Editing a minibinder against the OB fold domain-containing tetratricopeptide repeat protein 5 of Strongyloidea

The starting design is a 77-residue, three-helix minibinder, modelled against a tetratricopeptide repeat protein 5 OB fold domain-containing protein from Strongyloidea. All structures and binding effects here are computed predictions, with nothing measured.

Target sequence, possibly one domain of the protein: MLELHFENYPEALHHLQLAVKFDPSDVIGSHGRLASLTHFLSNVSSGVQNAGGLRAKRVAEFKTSLPASSSSVNPFTDHRTVSVFEEISAGHNDGIAVVAKVVSTIVHDEGVPVASIIMDSAGECIALCVYNCAPSFSFFIGDTVAIADPHVVEVKDLELTPSSKVSFRSIRVPNPSKVSRNGTLPKPAQVAPSHLKISAL

Starting binder: SEEDERIIEAFGDLIIAYLYLRSYQAFDSSFPEGLAALVKHFRDEGDEELAEKVYKDFLEIYEEQKEKFRKEFEEDQ

The two are predicted to dock like this:
Amino acid sequence: MLELHFENYPEALHHLQLAVKFDPSDVIGSHGRLASLTHFLSNVSSGVQNAGGLRAKRVAEFKTSLPASSSSVNPFTDHRTVSVFEEISAGHNDGIAVVAKVVSTIVHDEGVPVASIIMDSAGECIALCVYNCAPSFSFFIGDTVAIADPHVVEVKDLELTPSSKVSFRSIRVPNPSKVSRNGTLPKPAQVAPSHLKISAL
Amino acid sequence: SEEDERIIEAFGDLIIAYLYLRSYQAFDSSFPEGLAALVKHFRDEGDEELAEKVYKDFLEIYEEQKEKFRKEFEEDQ
């Protein structure tokens, strides 16, 4: 099996498309899974492009409030606070904590990743995808988040359909303890520890 | 049959897609659900032998991949 460090959406879409092709009667639910991933990626791209649908006045309010609070909402005291996405690069960004405002939440059927659109002090938007979350883990619009050691994923010219391509940056957070919400780290109950077993068979 | 083999291959592609999504929780919920649907399909067709073979073969793959995800999660903490 490949060693994977981040989401490979092109390969995932390709294999979901093959699953749909080979399961035209939808015995295993391939059609819904392809549609779900496609809708998720489309919604992320749209949210990044339109600042989560916020009006310009609301955007300006978030930008103004963010610089004033950035150092006070970063509980990762060993990390340098960063409030512009220009200062993070693709891949690992160790030793920094990036601070941003939640401008939108992305709802999807599988419940994970817990995904949102976040905006820096310059008004740039990217996605935030947090994994291993319990159902009680969530973000609200207007929350200030700090992400320690952010892992930046670049999605470039990803074809969703022959006529639709998306591009965006995302922060992948595999461990919810690396994200704070308004200066507060997640409680243990907000982290998902469990493994499902095949009980129906 | 060729149709049966295609549906089995479709499930294999579904598994591979979820491995590429790097979502331990999505894999852990989707794999058993899809396997149950596949097994039910062959049982409903009266092919208990194929249903049992499919279950055993994919359960082994599931447990192997689940352990790899567990190791990766522990390393990310």

The binder's first helix lays Ala10, Asp13, Ala17, Tyr20 and Leu21 along the target helix running from Tyr9 to Phe22. From its second helix, Gln25 hydrogen-bonds to the backbone of target Asn132 and Cys133, and Glu33 forms a salt bridge with target Arg33. The second and third helices also meet the target's C-terminal tail, around Leu196 to Leu201. Each candidate is made from, and compared with, the best design so far, which I call the working design.

1. Versus the starting design, L19I is predicted to bind better. Neither leucine nor isoleucine holds a steady target contact at this helix 1 position, and binder Arg22 stops touching target His5, so the contacts don't explain the gain. L19I goes into the working design.

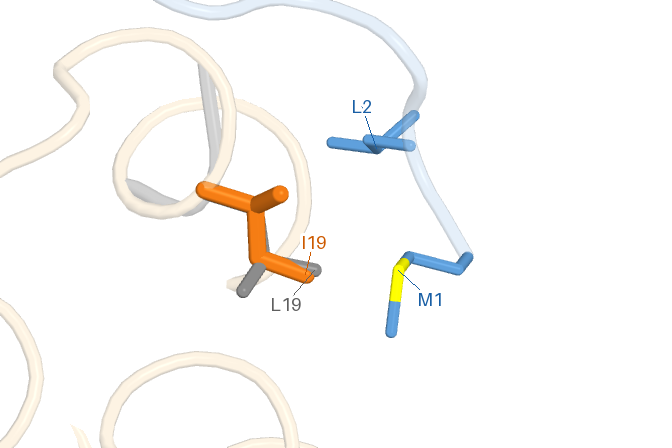
L19I near target Met1 and Leu2, with the old side chain gray, the new one orange and target residues blue. Throughout, dashed lines are the polar contacts of just the one model drawn; the text counts only contacts that most of the models share.

2. A26P yields a binder modelled to grip the target far less firmly than the working design. In helix 2, alanine grazes target Glu110, while proline grazes target Ser194. Binder Ser23 leaves target Tyr131, and binder Gln25 loses its hydrogen bond to target Cys133. Proline's rigid ring may distort the backbone that positions these neighbours. Alanine stays.

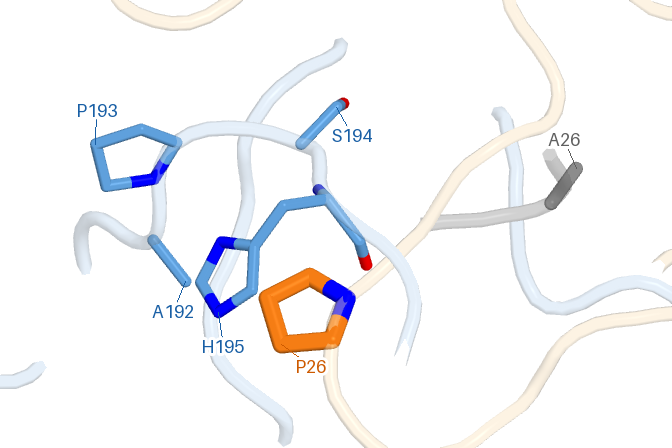
A26P, with the old binder laid onto the new pose, beside target Ala192 through His195.

3. E63D on the binder: predicted binding is about level with the working design. Neither acid makes lasting contact with the target from this spot in helix 3, so shortening the side chain while keeping its charge probably matters little. The edit is not kept.

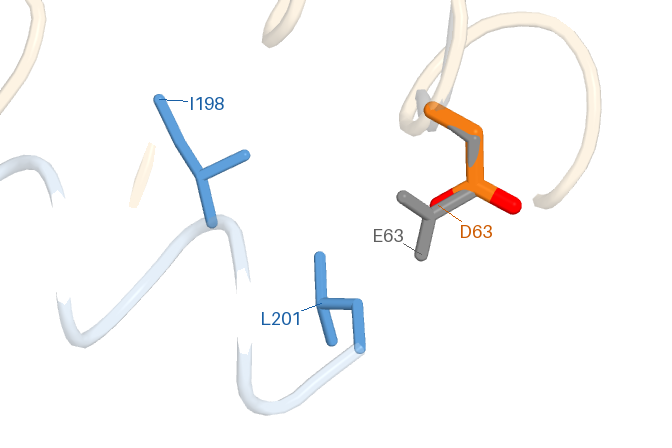
E63D with target Ile198 and Leu201.

4. A10F renders the binder far less sticky in the prediction. Ala10, in helix 1, nestles against target Ala19, Phe22 and Asp23. With phenylalanine, the binder cannot be placed reliably, so there are no new contacts to interpret. The likely reason is that an aromatic ring cannot fit a space suited to a methyl group. Alanine stays.

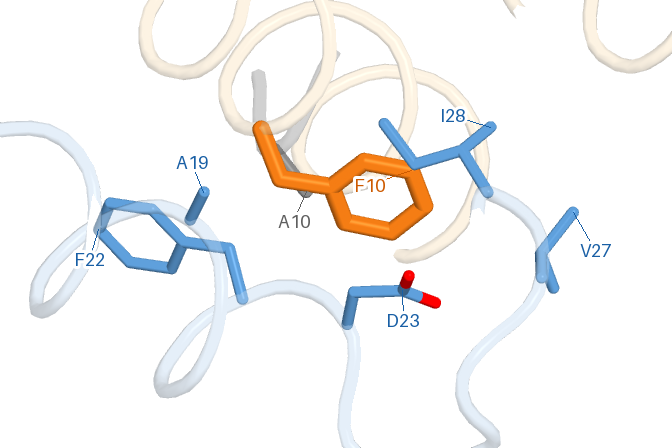
A10F among target Ala19, Phe22, Asp23, Val27 and Ile28.

5. With L35W, computed affinity falls sharply relative to the working design. Leucine in helix 2 rests against target Leu201, whereas tryptophan finds no stable partner. Binder Tyr20 gains a backbone hydrogen bond to target Glu7, but binder Arg22, Pro32 and Asp76 lose contact with target Arg172, Ile198 and Pro174, respectively. Such scattered changes suggest that the bulky ring shifts how the binder sits. The edit is dropped.

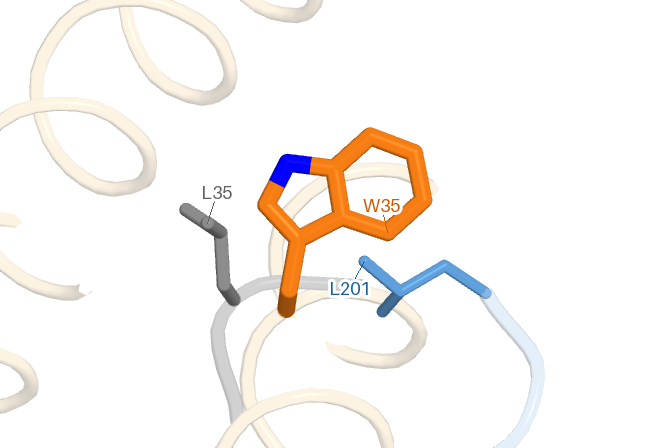
L35W beside target Leu201.

6. One would expect the D28W candidate to bind more weakly than the working design. Aspartate in helix 2 only brushes target Leu196 and Lys197, while tryptophan lies against target His195 and Leu196. Closer contact does not help here, perhaps because the ring crowds the tail or because a negative charge near the lysine is useful. Aspartate stays.

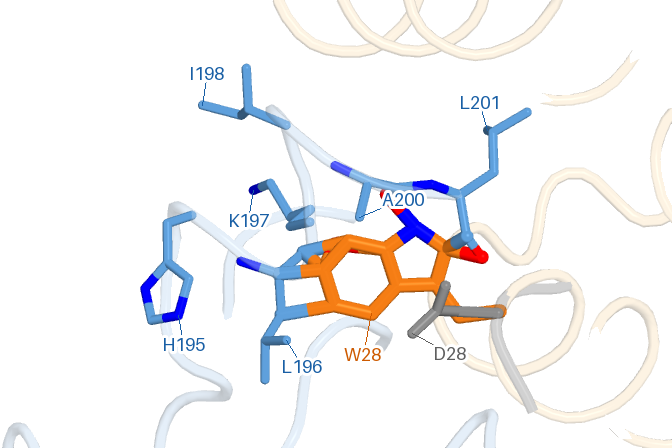
D28W with target residues including His195, Leu196 and Lys197.

7. Versus the working design, K68V is predicted to bind about equally well. This helix 3 position trades a glancing touch on target Met1 for one on target Leu2, and binder Glu9 comes off target Phe22. Neither side chain seems to contribute much, and lysine is retained.

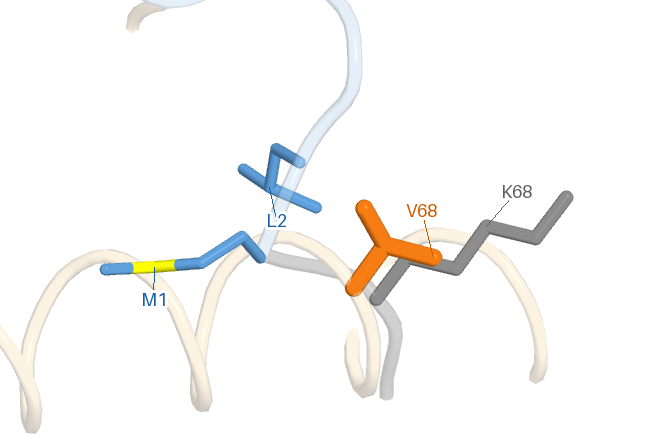
K68V near target Met1 and Leu2.

8. Y24P yields a binder expected to grip about as firmly as the working design. Tyrosine contacts target Ser194, and proline contacts target Tyr131 instead. Binder Ser30 gains packing against target Arg33, as does binder Phe73 against target Val191 and Pro193. Position 24 opens helix 2, where proline needs no backbone NH for helical bonding, which may be why it is tolerated better than at 26. The edit is not carried forward.

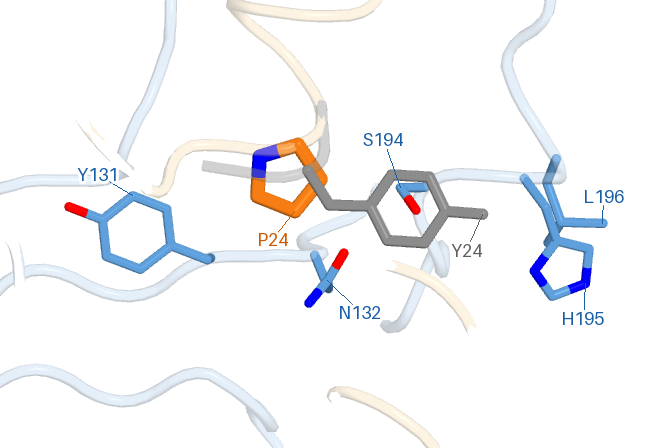
Y24P with target Tyr131, Asn132 and Ser194 through Leu196.

9. E9L on the binder: modelled binding is essentially flat. Glutamate in helix 1 leans on target Phe22, but leucine hardly reaches it, while binder Tyr20 picks up target Leu2. A greasier side chain apparently offers little unless it sits well against the ring. Glutamate stays.

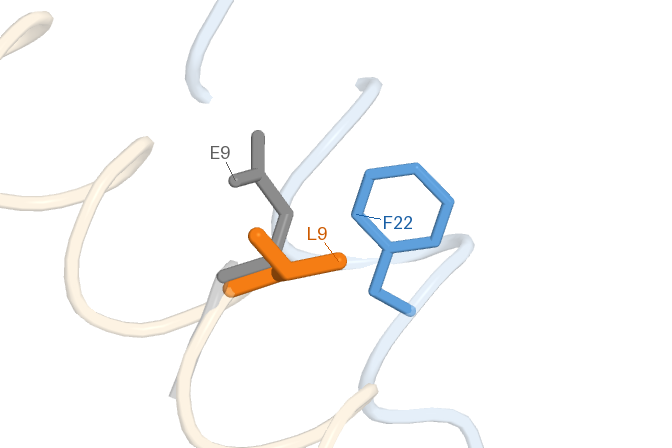
E9L beside target Phe22.

10. F11I leaves the binder much less sticky, as computed. Both side chains reach target Ile28 from helix 1, but the salt bridge from binder Glu33 to target Arg33 disappears, and binder Ala10 and Asp76 part from target Asp23 and Pro174. Phenylalanine may support the surrounding interface in a way that the smaller, beta-branched isoleucine cannot. The edit is dropped.

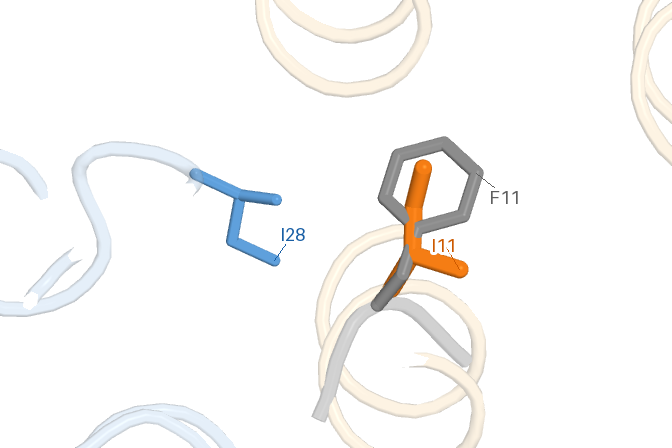
F11I beside target Ile28.

11. With P32D, predicted affinity increases relative to the working design. Proline in helix 2 sits against target Ile198. Aspartate keeps that contact, adds target Ser199, and hydrogen-bonds to both the serine's backbone and its side chain. Binder Ser30 meanwhile swaps a hydrogen bond to target Arg33 for packing. A carboxylate is a good acceptor for amide and hydroxyl groups, so it plausibly pins down the tail. P32D joins L19I in the working design.

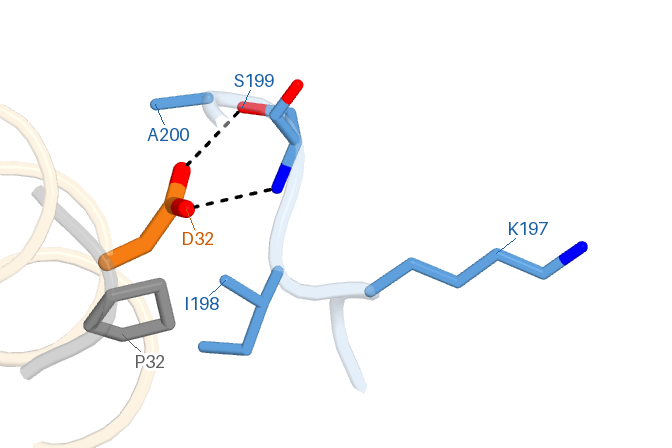
P32D with target Lys197, Ile198, Ser199 and Ala200.

12. One would expect the I7L candidate to bind about as tightly as this updated working design. In helix 1, leucine keeps isoleucine's contact with target Val27 and adds target Asp23, while binder Phe73 loses target Asn132. Either hydrophobic shape seems to serve, and isoleucine stays.

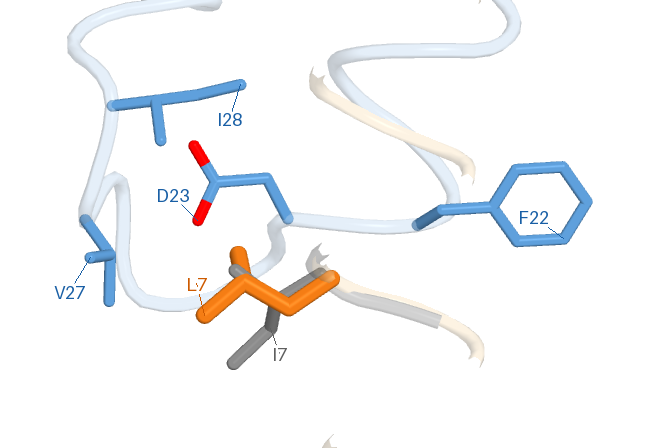
I7L among target Phe22, Asp23, Val27 and Ile28.

13. Versus the working design, I16K is computed to bind about equally well. Both residues lie against target His15 from helix 1, with lysine's hydrocarbon stem presumably standing in for isoleucine. Binder Ser30 loses its packing with target Arg33. The edit is not kept.

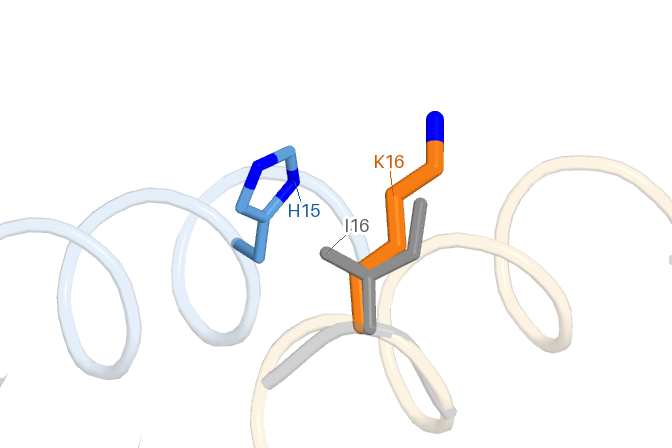
I16K beside target His15.

14. D13H yields a binder predicted to hold on about as firmly as the working design. Like aspartate, histidine in helix 1 hydrogen-bonds to target His15 and contacts target Leu18 and Ala19, and it also reaches target Phe22. Binder Arg22 gains target Glu7, and binder Ser30 switches from packing to hydrogen bonding with target Arg33. The preserved bond to His15 may matter more than the charge. Aspartate stays.

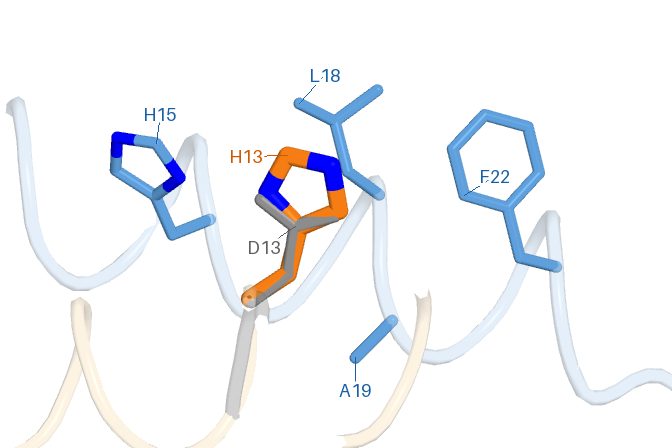
D13H with target His15, Leu18, Ala19 and Phe22.

15. E75A on the binder: expected binding is roughly unchanged. Neither residue engages the target steadily from this end of helix 3, which probably makes the charge dispensable for binding. The edit is not adopted.

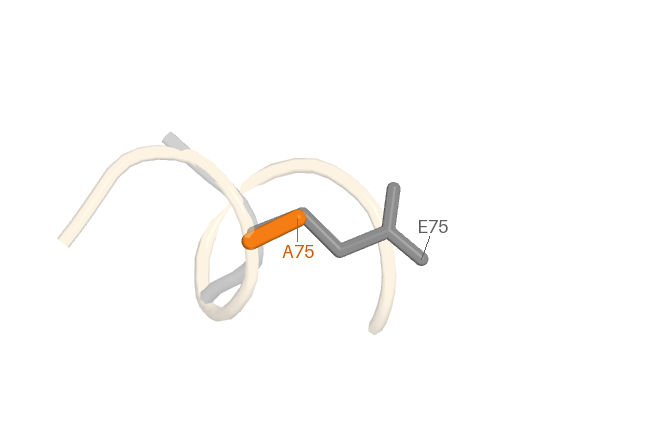
E75A, with no target residue close enough to draw.

16. With S30N, modelled affinity about matches the working design. Serine in helix 2 touches target Arg33, and asparagine adds a hydrogen bond to it. That bond may only repay the cost of taking both polar groups out of water. Serine stays.

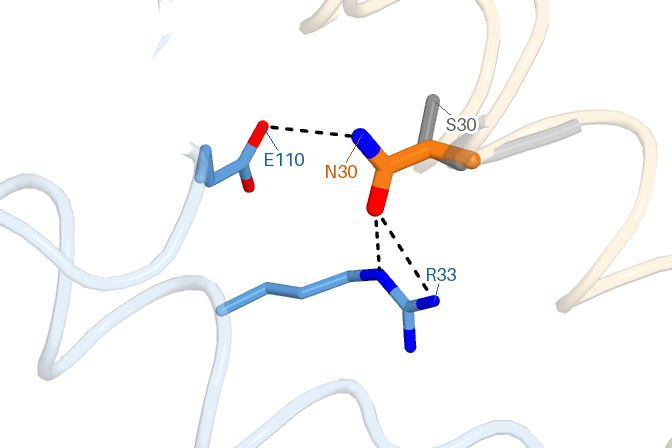
S30N with target Arg33 and Glu110.

The best design overall is L19I/P32D, which has a confidently modelled interface and is predicted to bind better than the start.

Final binder: SEEDERIIEAFGDLIIAYIYLRSYQAFDSSFDEGLAALVKHFRDEGDEELAEKVYKDFLEIYEEQKEKFRKEFEEDQ

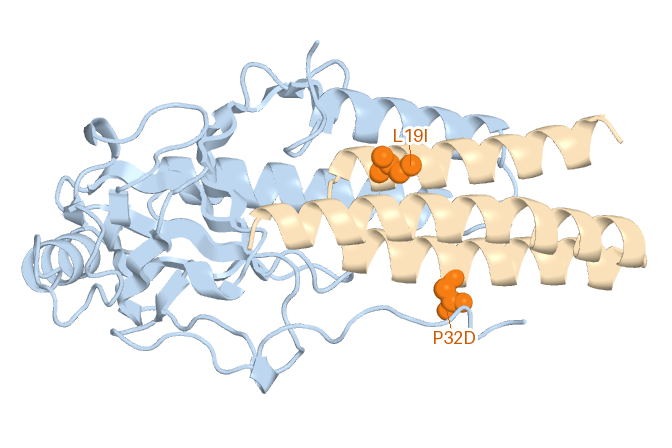
The whole final complex, with the target pale blue, the binder pale orange and the L19I/P32D side chains as orange spheres.

Against this target, the predictions favor a first helix that fits closely, with a small residue at binder position 10 and phenylalanine over isoleucine at 11. Position 13 accepts either aspartate or histidine as a hydrogen-bond partner for target His15, and positions 7, 9 and 16 tolerate the replacements tried. Isoleucine is preferred at 19, for unclear reasons. Binder Leu14, Ala17, Tyr18, Tyr20, Leu21, Arg22, Gln25 and Glu33 supply much of the remaining modelled interface, though no candidate tests them directly.

Facing the target's tail, the predictions favor aspartate at binder position 32, where it can hydrogen-bond to target Ser199. They argue against proline at 26 and against large aromatics at 10, 28 and 35, where the original alanine, aspartate and leucine fare better.